# Side-chain swaps in a minibinder against an SMI1/KNR4 family protein

How can a small helical protein fit a surface where oily side chains lie among acids and bases? Covering nonpolar atoms is usually favorable, but covering a charge costs energy unless a partner replaces the water it loses. This is the problem posed by a site made of loops, strands and helix on an SMI1/KNR4 family (SUKH-1) protein from Nannocystis.

The target sequence, which may be one domain of the protein, is: MHALESHFERFITRLVPGIEHSWQGATPEEIAEIESIAGRALPGFYWWFLTRMGRDMGDLTFASMDFTAARVIECYREEIDEPDLRYLLIGYQNDPMVPMHTWYDLDRPNREDALVLDREIAGGLTQVNFETFREMLAWKAMLNFRIEALPHGCKGKFKSDGADVRARLERAVETLNFEQPVPTGPFCGIFNRSDAAMICSIGPDSTVKNRLIFRLAADSEGIARRILGVITKETGLEVELGTSKR

The starting binder, 65 residues long, is: MMTEEEFDEAADIIFKKLSERYEKGKELADEELDIARYANFFANAVEEKAGENFDIEELVEEVLK

Predicted starting complex, target first:
């Protein structure tokens, strides 16, 4: 338990000193109820999350998703007749038009955590989201507190006519002296440098596609353009820029 | 069935429509990734409805309602 707490908490508090003071944990009764619903031991990272932020994530909140223990419990009481031992709801979609919520796949454990999926309440189609819940939180923290804090940003897609877009990108950004401040699985990337940062996600298909959606931010437009130029020249990846009004 | 290019076109059309709905300030940066995931989910529904001859925009309109 202390290792997961140390790694993630050190990362986030270095990024946003004092952020942990904005958190409120779920009650022991709420956590016990979620474990009862799951019918099995909760991943250690999820237990830590609920204990620290399970009532209020403070500044590390999501606009799209409610990760509170109370909302999860309410959904199980009101919308789910028979809990599944494999899939555990961890985040409830805030937009009623969108039927997909955030779930653990408890049959896909990973170092005191588990695979994170998009899935409807009734089941059916699943889409891989993140390899772990902690990398999802780290990705969000980088977006909110690093990417959005830099003065010049752009967004788009990297595409390949072949395979291996994620690995090609990773090699290119390493030659550009980016570091990975936290480890990630194959479904996303988090890259940081003193004057720039990039996050990316593999497309949402359950099979790996040859695309990455990215956000790049830097101290200046020139730095961002040079980074993209080197990436495209060195990797041959096609860049399709989205509209940005920054 | 839909080709990879047609699937991507459907997903891009859906992404743009959802993005317009979600426009608030910074383009909902975390929601942009979510929007991409939602668009892919709906594109699978479009693919299920695609026959031998289909109009992508018509199917997208049907699926989003």
């Amino acid at each position: 338990m202390h290792a997961l707490e140390s790694h993630f908490e050190r990362f986030i508090t270095r990024l946003v000193p004092g952020i942990e003071h904005s958190w409120q944990g779920a009650t022991p009764e709420e956590i016990a109820e979620i474990e009862s619903i799951a019918g099995r031991a909760l991943p250690g990272f999820y237990w830590w999350f609920l204990t620290r932020m399970g009532r209020d994530m403070g500044d590390l909140t999501f606009a799209s998703m409610d990760f509170t223990a109370a909302r999860v419990i309410e959904c199980y009481r009101e919308e789910i007749d028979e809990p599944d031992l494999r899939y555990l709801l961890i985040g409830y979609q805030n937009d009623p038009m969108v039927p997909m919520h955030t779930w653990y796949d408890l049959d896909r454990p990973n170092r005191e955590d588990a695979l994170v999926l998009d899935r409807e309440i009734a089941g059916g189609l699943t889409q891989v989201n993140f390899e772990t819940f902690r990398e999802m939180l780290a990705w969000k923290a980088m977006l909110n507190f690093r990417i959005e804090a830099l003065p010049h940003g752009c967004k788009g897609k990297f595409k390949s006519d072949g395979a291996d877009v994620r690995a090609r990108l990773e090699r290119a950004v390493e030659t550009l002296n980016f570091e990975q401040p936290v480890p990630t699985g194959p479904f996303c990337g988090i890259f940081n440098r003193s004057d720039a940062a990039m996050i990316c996600s593999i497309g949402p298909d359950s099979t790996v596609k040859n695309r990455l959606i990215f956000r790049l931010a830097a101290d200046s437009e020139g730095i961002a353009r040079r980074i993209l130029g080197v990436i495209t020249k060195e990797t041959g990846l096609e860049v399709e820029l989205g509209t940005s009004k920054r | 069935m839909m080709t990879e290019e047609e699937f991507d076109e459907a997903a891009d059309i859906i992404f743009k429509k959802l993005s317009e709905r979600y426009e608030k300030g910074k383009e909902l940066a975390d929601e942009e990734l979510d929007i991409a995931r939602y668009a892919n989910f709906f594109a699978n529904a479009v693919e299920e409805k695609a026959g031998e001859n289909f109009d992508i925009e018509e199917l997208v309109e049907e699926v989003l309602k």

All structures and outcomes here come from computational prediction, and none is measured in an experiment.

In the starting model, the binder's second helix supplies most of the contacts. Its L33 lies against target W139, R37 pairs with target D118, and Y38, F41 and F42 meet the target loop from V98 to M100. From the first helix, R21 and Y22 reach target D95, and D8 pairs with target R211. Each trial alters the parent sequence, meaning the best design so far, and is compared with it.

1. What do F7Q and R21K, both in the first helix, do to the complex? They are predicted to destabilize it greatly. In the parent sequence, F7 has no steady target contact, while R21 forms a salt bridge with target D95 and rests against M97. The variant cannot be placed reliably, so its contacts are unknown. Lysine keeps the charge but lacks arginine's broad, flat head, and losing F7 might disturb the binder's own fold. Either could matter, and neither swap is kept.

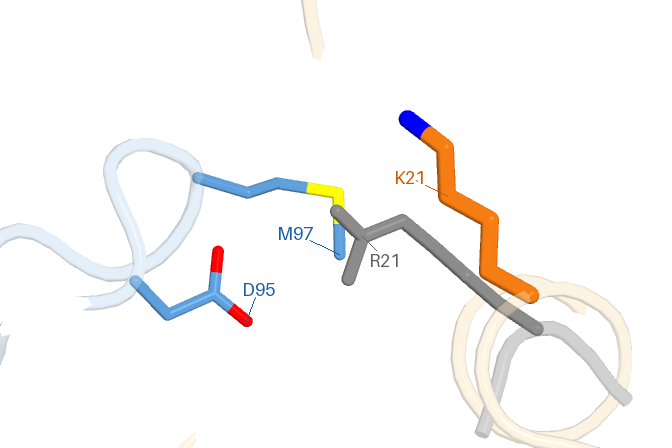
Binder swap R21K is shown near target D95 and M97, with the old side chain gray, the new one orange and target residues blue. In every panel, a dashed line is a polar contact in that particular model; the text counts only contacts that most of the models share.

2. How does the binder fare with E4W and Y22N in the first helix and R37L in the second? Predicted affinity decreases sharply. E4 only grazes target R211, but Y22 hydrogen-bonds to target D95. R37 has a salt bridge with target D118, a backbone hydrogen bond with Q127 and a contact with N129. No dependable arrangement emerges after the swaps. Leucine cannot pair with an acid, which makes R37L a plausible cause, though the other swaps may share the blame. The parent sequence stands.

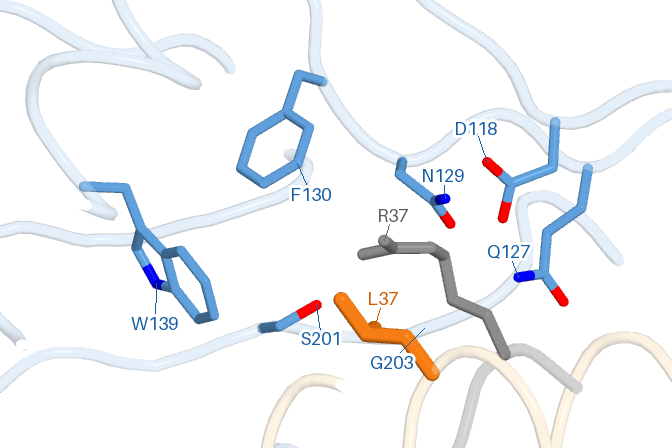
Binder swap R37L appears with target residues including D118, Q127 and N129.

3. Are D34L and A36L, two swaps in the second helix, expected to help or hurt? They are expected to hurt badly. D34 merely brushes target S64, and A36 sits at the edge of target P204 and I213, yet with both leucines present the binder's position becomes uncertain. Such light contacts do not explain so large a loss, and the pair is dropped.

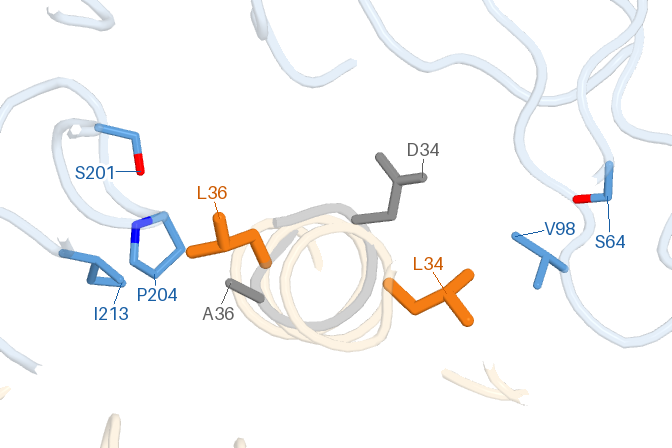
Binder swaps D34L and A36L are drawn among target S64, V98, S201, P204 and I213.

4. What follows from combining A11F in the first helix with L33E in the second? The modelled interaction gets stronger. A11 has no steady partner, whereas F11 lies against target R211. L33 contacts target W139 and S201, while E33 keeps the W139 contact and adds a salt bridge with target R215. Glutamate may suit this spot because its carbon stem can meet the ring while its tip reaches the base. Elsewhere, binder D34 gains a salt bridge with target K140 and binder N44 a hydrogen bond to target Q127, although binder E31 comes close to the like charge of target E148. The credit cannot be divided, and both swaps enter the parent sequence.

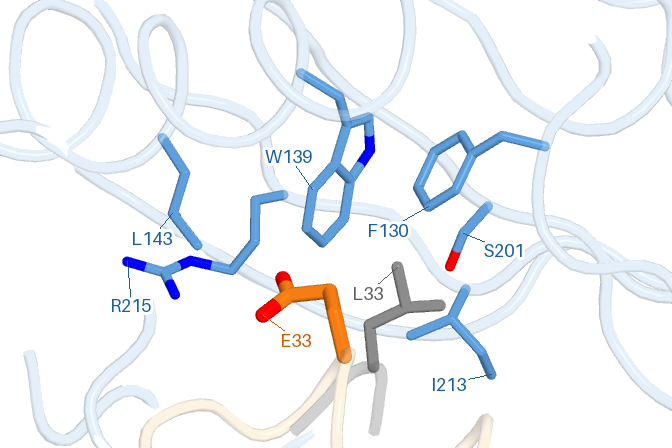
Binder swap L33E is shown with nearby target residues, including W139, S201 and R215.

5. Where does a variant with T3D, Y38F and N40L place? It comes out behind in the prediction. Binder position 3, in a loop, has no steady target contact in either form. F38 still meets target V98 and M100, but lacks the hydroxyl through which Y38 bonds to target S64 and Q93. Likewise, L40 touches target Q127 without the hydrogen bond that N40 makes. The likely lesson is that nonpolar contact alone does not replace these polar links. None of the swaps is retained.

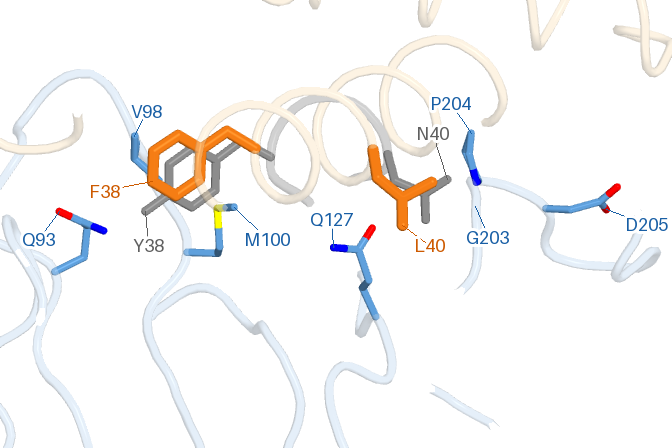
Binder swaps Y38F and N40L appear with target residues including Q93, V98, M100 and Q127.

6. What is the effect of R21L together with F41I? The modelled interaction gets much weaker. In the current parent sequence, R21 rests against target M97. F41, in the second helix, nestles among target M100, D118, E120, L125 and Q127, with a backbone hydrogen bond to Q127. The variant has no trustworthy placement. Isoleucine is smaller and branches near the backbone, so it probably cannot cover the same surface as the ring, though R21L may contribute too. Both swaps are set aside.

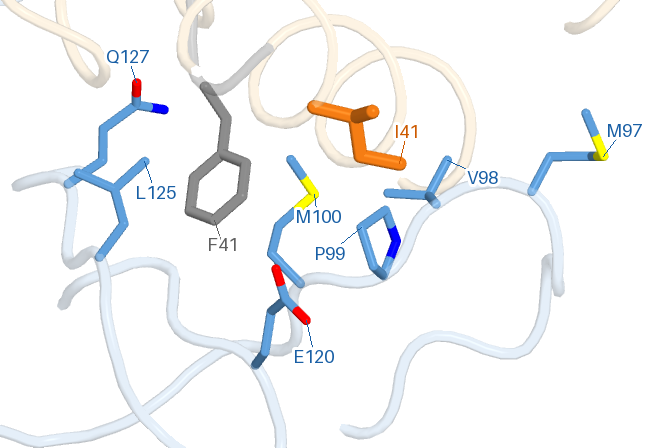
Binder swap F41I, with the variant laid onto the earlier design's pose, is shown near target M100, E120, L125 and Q127.

7. How does the prediction respond to F7Y and E33P? Predicted affinity decreases. F7 lies against target K209, while Y7 only skims target R211. P33 still touches target W139 and R215 but cannot form the salt bridge, and proline also lacks the backbone NH used in helical hydrogen bonds. Farther along that helix, N40 loses its hold on target Q127 and N44 its contact with target L125. Lost charge and altered helix geometry are both reasonable explanations. The parent sequence is unchanged.

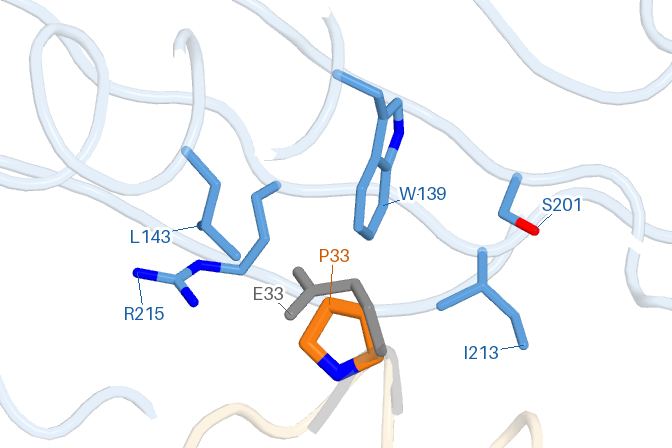
Binder swap E33P is drawn beside target W139, L143, S201, I213 and R215.

8. What happens when E4N, F41A and A45T are made together? They are predicted to destabilize the complex severely. E4 has only glancing contact with target V208 and K209, as does A45 with target L125, so the extensive contacts at stake belong to F41. The variant's binding arrangement is too uncertain to read. Shrinking the ring to a methyl group is the likeliest cause, although this trial does not isolate it. All three swaps are discarded.

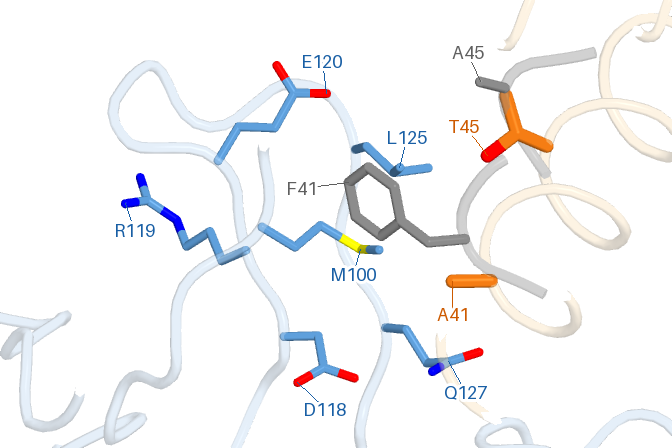
Binder swaps F41A and A45T appear with target residues including M100, E120, L125 and Q127.

9. Does F41A behave differently when paired with A29H, in the loop between the helices? This variant also comes out far behind in the prediction. A29 lightly touches target S64 and D95, and H29 only S64. A41 keeps the backbone hydrogen bond to target Q127 and the contact with M100, but no longer presses against D118, E120, L125 or Q127. The binder's first helix also loses links to target R211 and K157. New contacts, including a salt bridge from binder E31 to target K140, apparently cannot compensate. This again suggests that the ring matters, and the parent sequence stays.

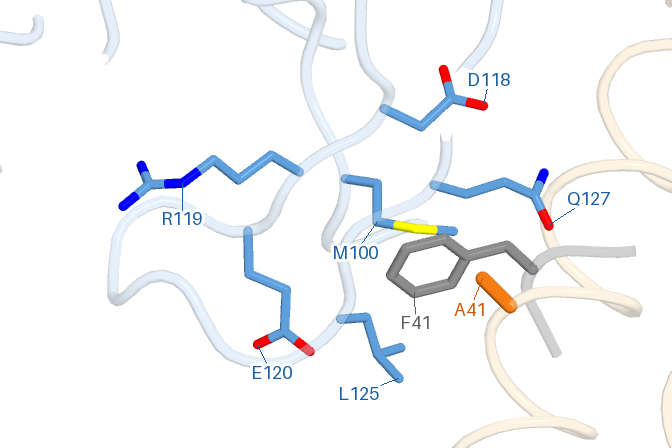
Binder swap F41A is shown among target M100, D118, R119, E120, L125 and Q127.

10. What comes of D8A in the first helix and E31D in the connecting loop? Predicted affinity is about the same. A8 gives up the salt bridges of D8 with target K159 and R211, and binder F11 and N44 each lose an interaction too. E31 pairs with target R246 but lies near the acidic E148, whereas D31 pairs with target K140; both touch target L143. Gains may offset losses, or these salt bridges may simply be worth little. Neither swap is carried forward.

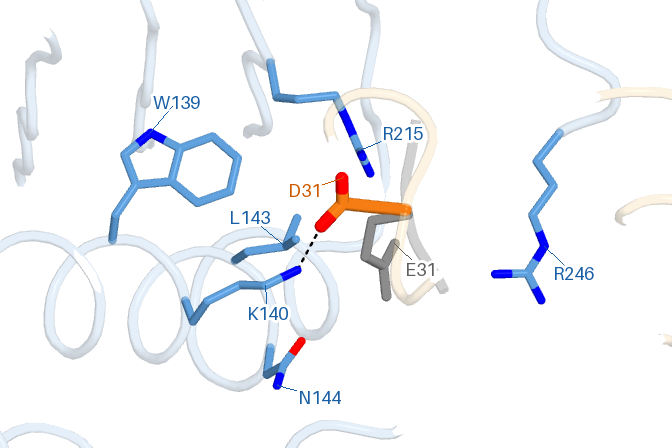
Binder swap E31D appears with target residues including K140, L143 and R246.

11. How do N40S and F42Y, both in the second helix, affect the design? They are expected to hurt. S40 preserves the hydrogen bond to target Q127, but leans on target P204 where N40 leans on Q127. Y42 keeps the contact of F42 with target P99 and adds a hydrogen bond to the backbone of target M97. The contacts give no clear reason for the decline, a reminder that an extra hydrogen bond need not improve a design. The parent sequence is retained.

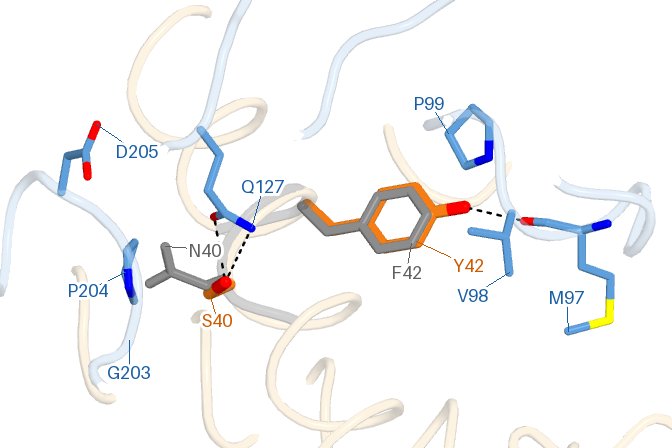
Binder swaps N40S and F42Y are drawn with target residues including M97, P99, Q127 and P204.

12. What results from E27L in the loop, with A36E and A45L in the second helix? The modelled interaction gets much stronger. E27 has no steady partner, while L27 brushes target D95, M97 and V98. The two alanines scarcely reach the target, but E36 lies along target I213 and pairs with K157, and L45 settles against target L125. The binder also shifts: its L18, L28 and D30 gain contacts with target M97, N94 and F62 respectively, while its first helix loses links to target R211 and K157. Longer side chains matched to their neighbors plausibly help, but no single swap can claim the gain. All three join the parent sequence.

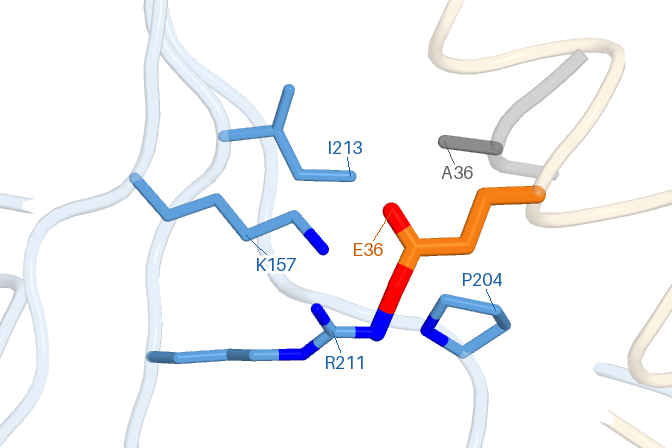
Binder swap A36E is shown beside target K157, P204, R211 and I213.

13. What do E31S and E32Q do where the loop meets the second helix? They are predicted to stabilize the complex. In this parent sequence, E31 pairs with target R215 and E32 with target K155. S31 only grazes target L143 and R215, while Q32 lies against target K155 and hydrogen-bonds to both it and T243. Binder F7, D8 and F11 also gain contacts with target R246, although binder D30 and E33 each lose a contact. Thinning a run of acidic residues may ease repulsion within the binder, while glutamine can both donate and accept hydrogen bonds. Both swaps are carried forward.

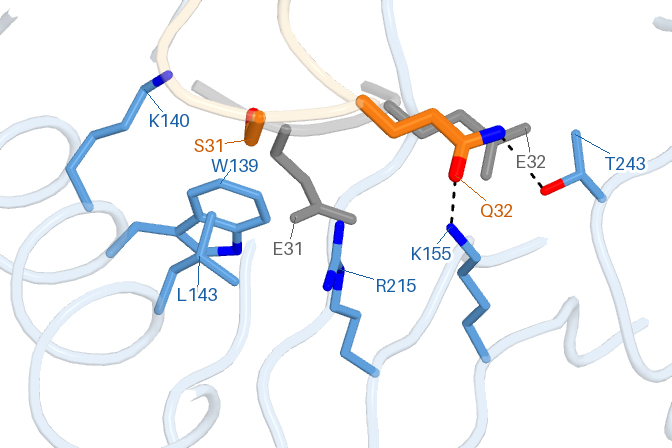
Binder swaps E31S and E32Q appear with target residues including L143, K155, R215 and T243.

14. How does a variant with F11R and D34V compare? It comes out roughly level in the prediction. F11 rests on target R246 and D34 just reaches target S64, whereas neither replacement has a steady partner. Binder F7 and D8 lose their contacts with R246 as well. That this whole cluster can go with little effect suggests it contributes little. The parent sequence remains as it is.

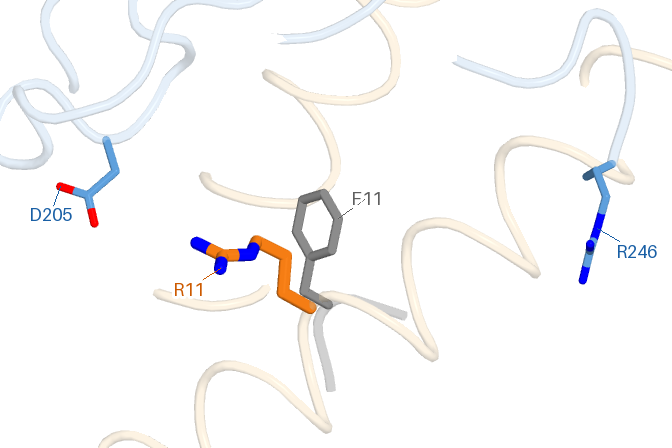
Binder swap F11R is drawn near target D205 and R246.

15. What is predicted for D34G with F41P, both in the second helix? Predicted affinity decreases steeply. G34 loses a faint contact with target S64. P41 touches only target M100, giving up the ring's contacts with P99, D118, R119, E120, L125 and Q127, along with the backbone hydrogen bond. The binder shifts, its R37 gains a contact with target F130, and its first helix leaves target R246. Glycine and proline both tend to disrupt helices, which may compound the loss of the ring. Neither swap is kept.

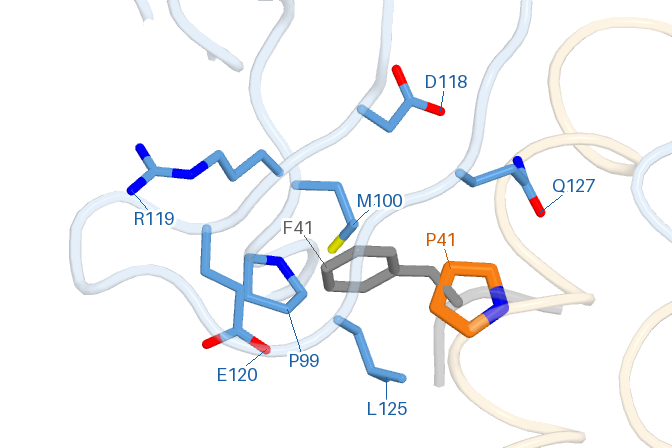
Binder swap F41P is shown among target P99, M100, D118, R119, E120, L125 and Q127.

The best design overall comes from trial 13. It carries A11F, E27L, E31S, E32Q, L33E, A36E and A45L, has a confidently modelled interface, and comes out far ahead of the start in the prediction.

Its sequence is: MMTEEEFDEAFDIIFKKLSERYEKGKLLADSQEDIERYANFFANLVEEKAGENFDIEELVEEVLK

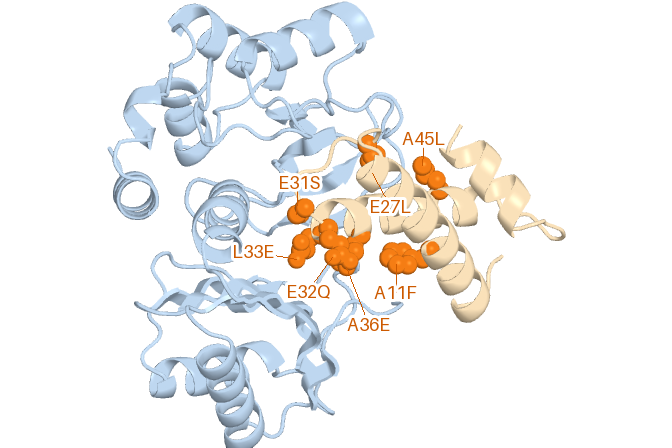
The whole final complex is shown with the target pale blue, the binder pale orange and the side chains that differ from the start as orange spheres.

What, then, does this target want from a binder? The predictions favor an interface carried by the second helix, with phenylalanine at position 41 spanning target M100, L125, Q127 and their neighbors. Every variant with isoleucine, alanine or proline there falls far behind, though each carries other swaps too. Around that ring, the favored design has nonpolar side chains at 42 and 45 for target P99 and L125, and hydrogen-bonding tyrosine at 38 and asparagine at 40 for target Q93 and Q127.

The predictions also favor arginine at binder position 37 opposite target D118, and glutamate at 33 beside target W139 and R215. Leucine at 27, glutamate at 36 and neutral polar residues at 31 and 32 belong to favorable combinations, while the contacts of binder positions 8 and 11 appear dispensable. The changes to avoid, by these predictions, are removing the ring at 41, putting proline into the second helix, and trading that helix's charged or hydrogen-bonding side chains for leucine.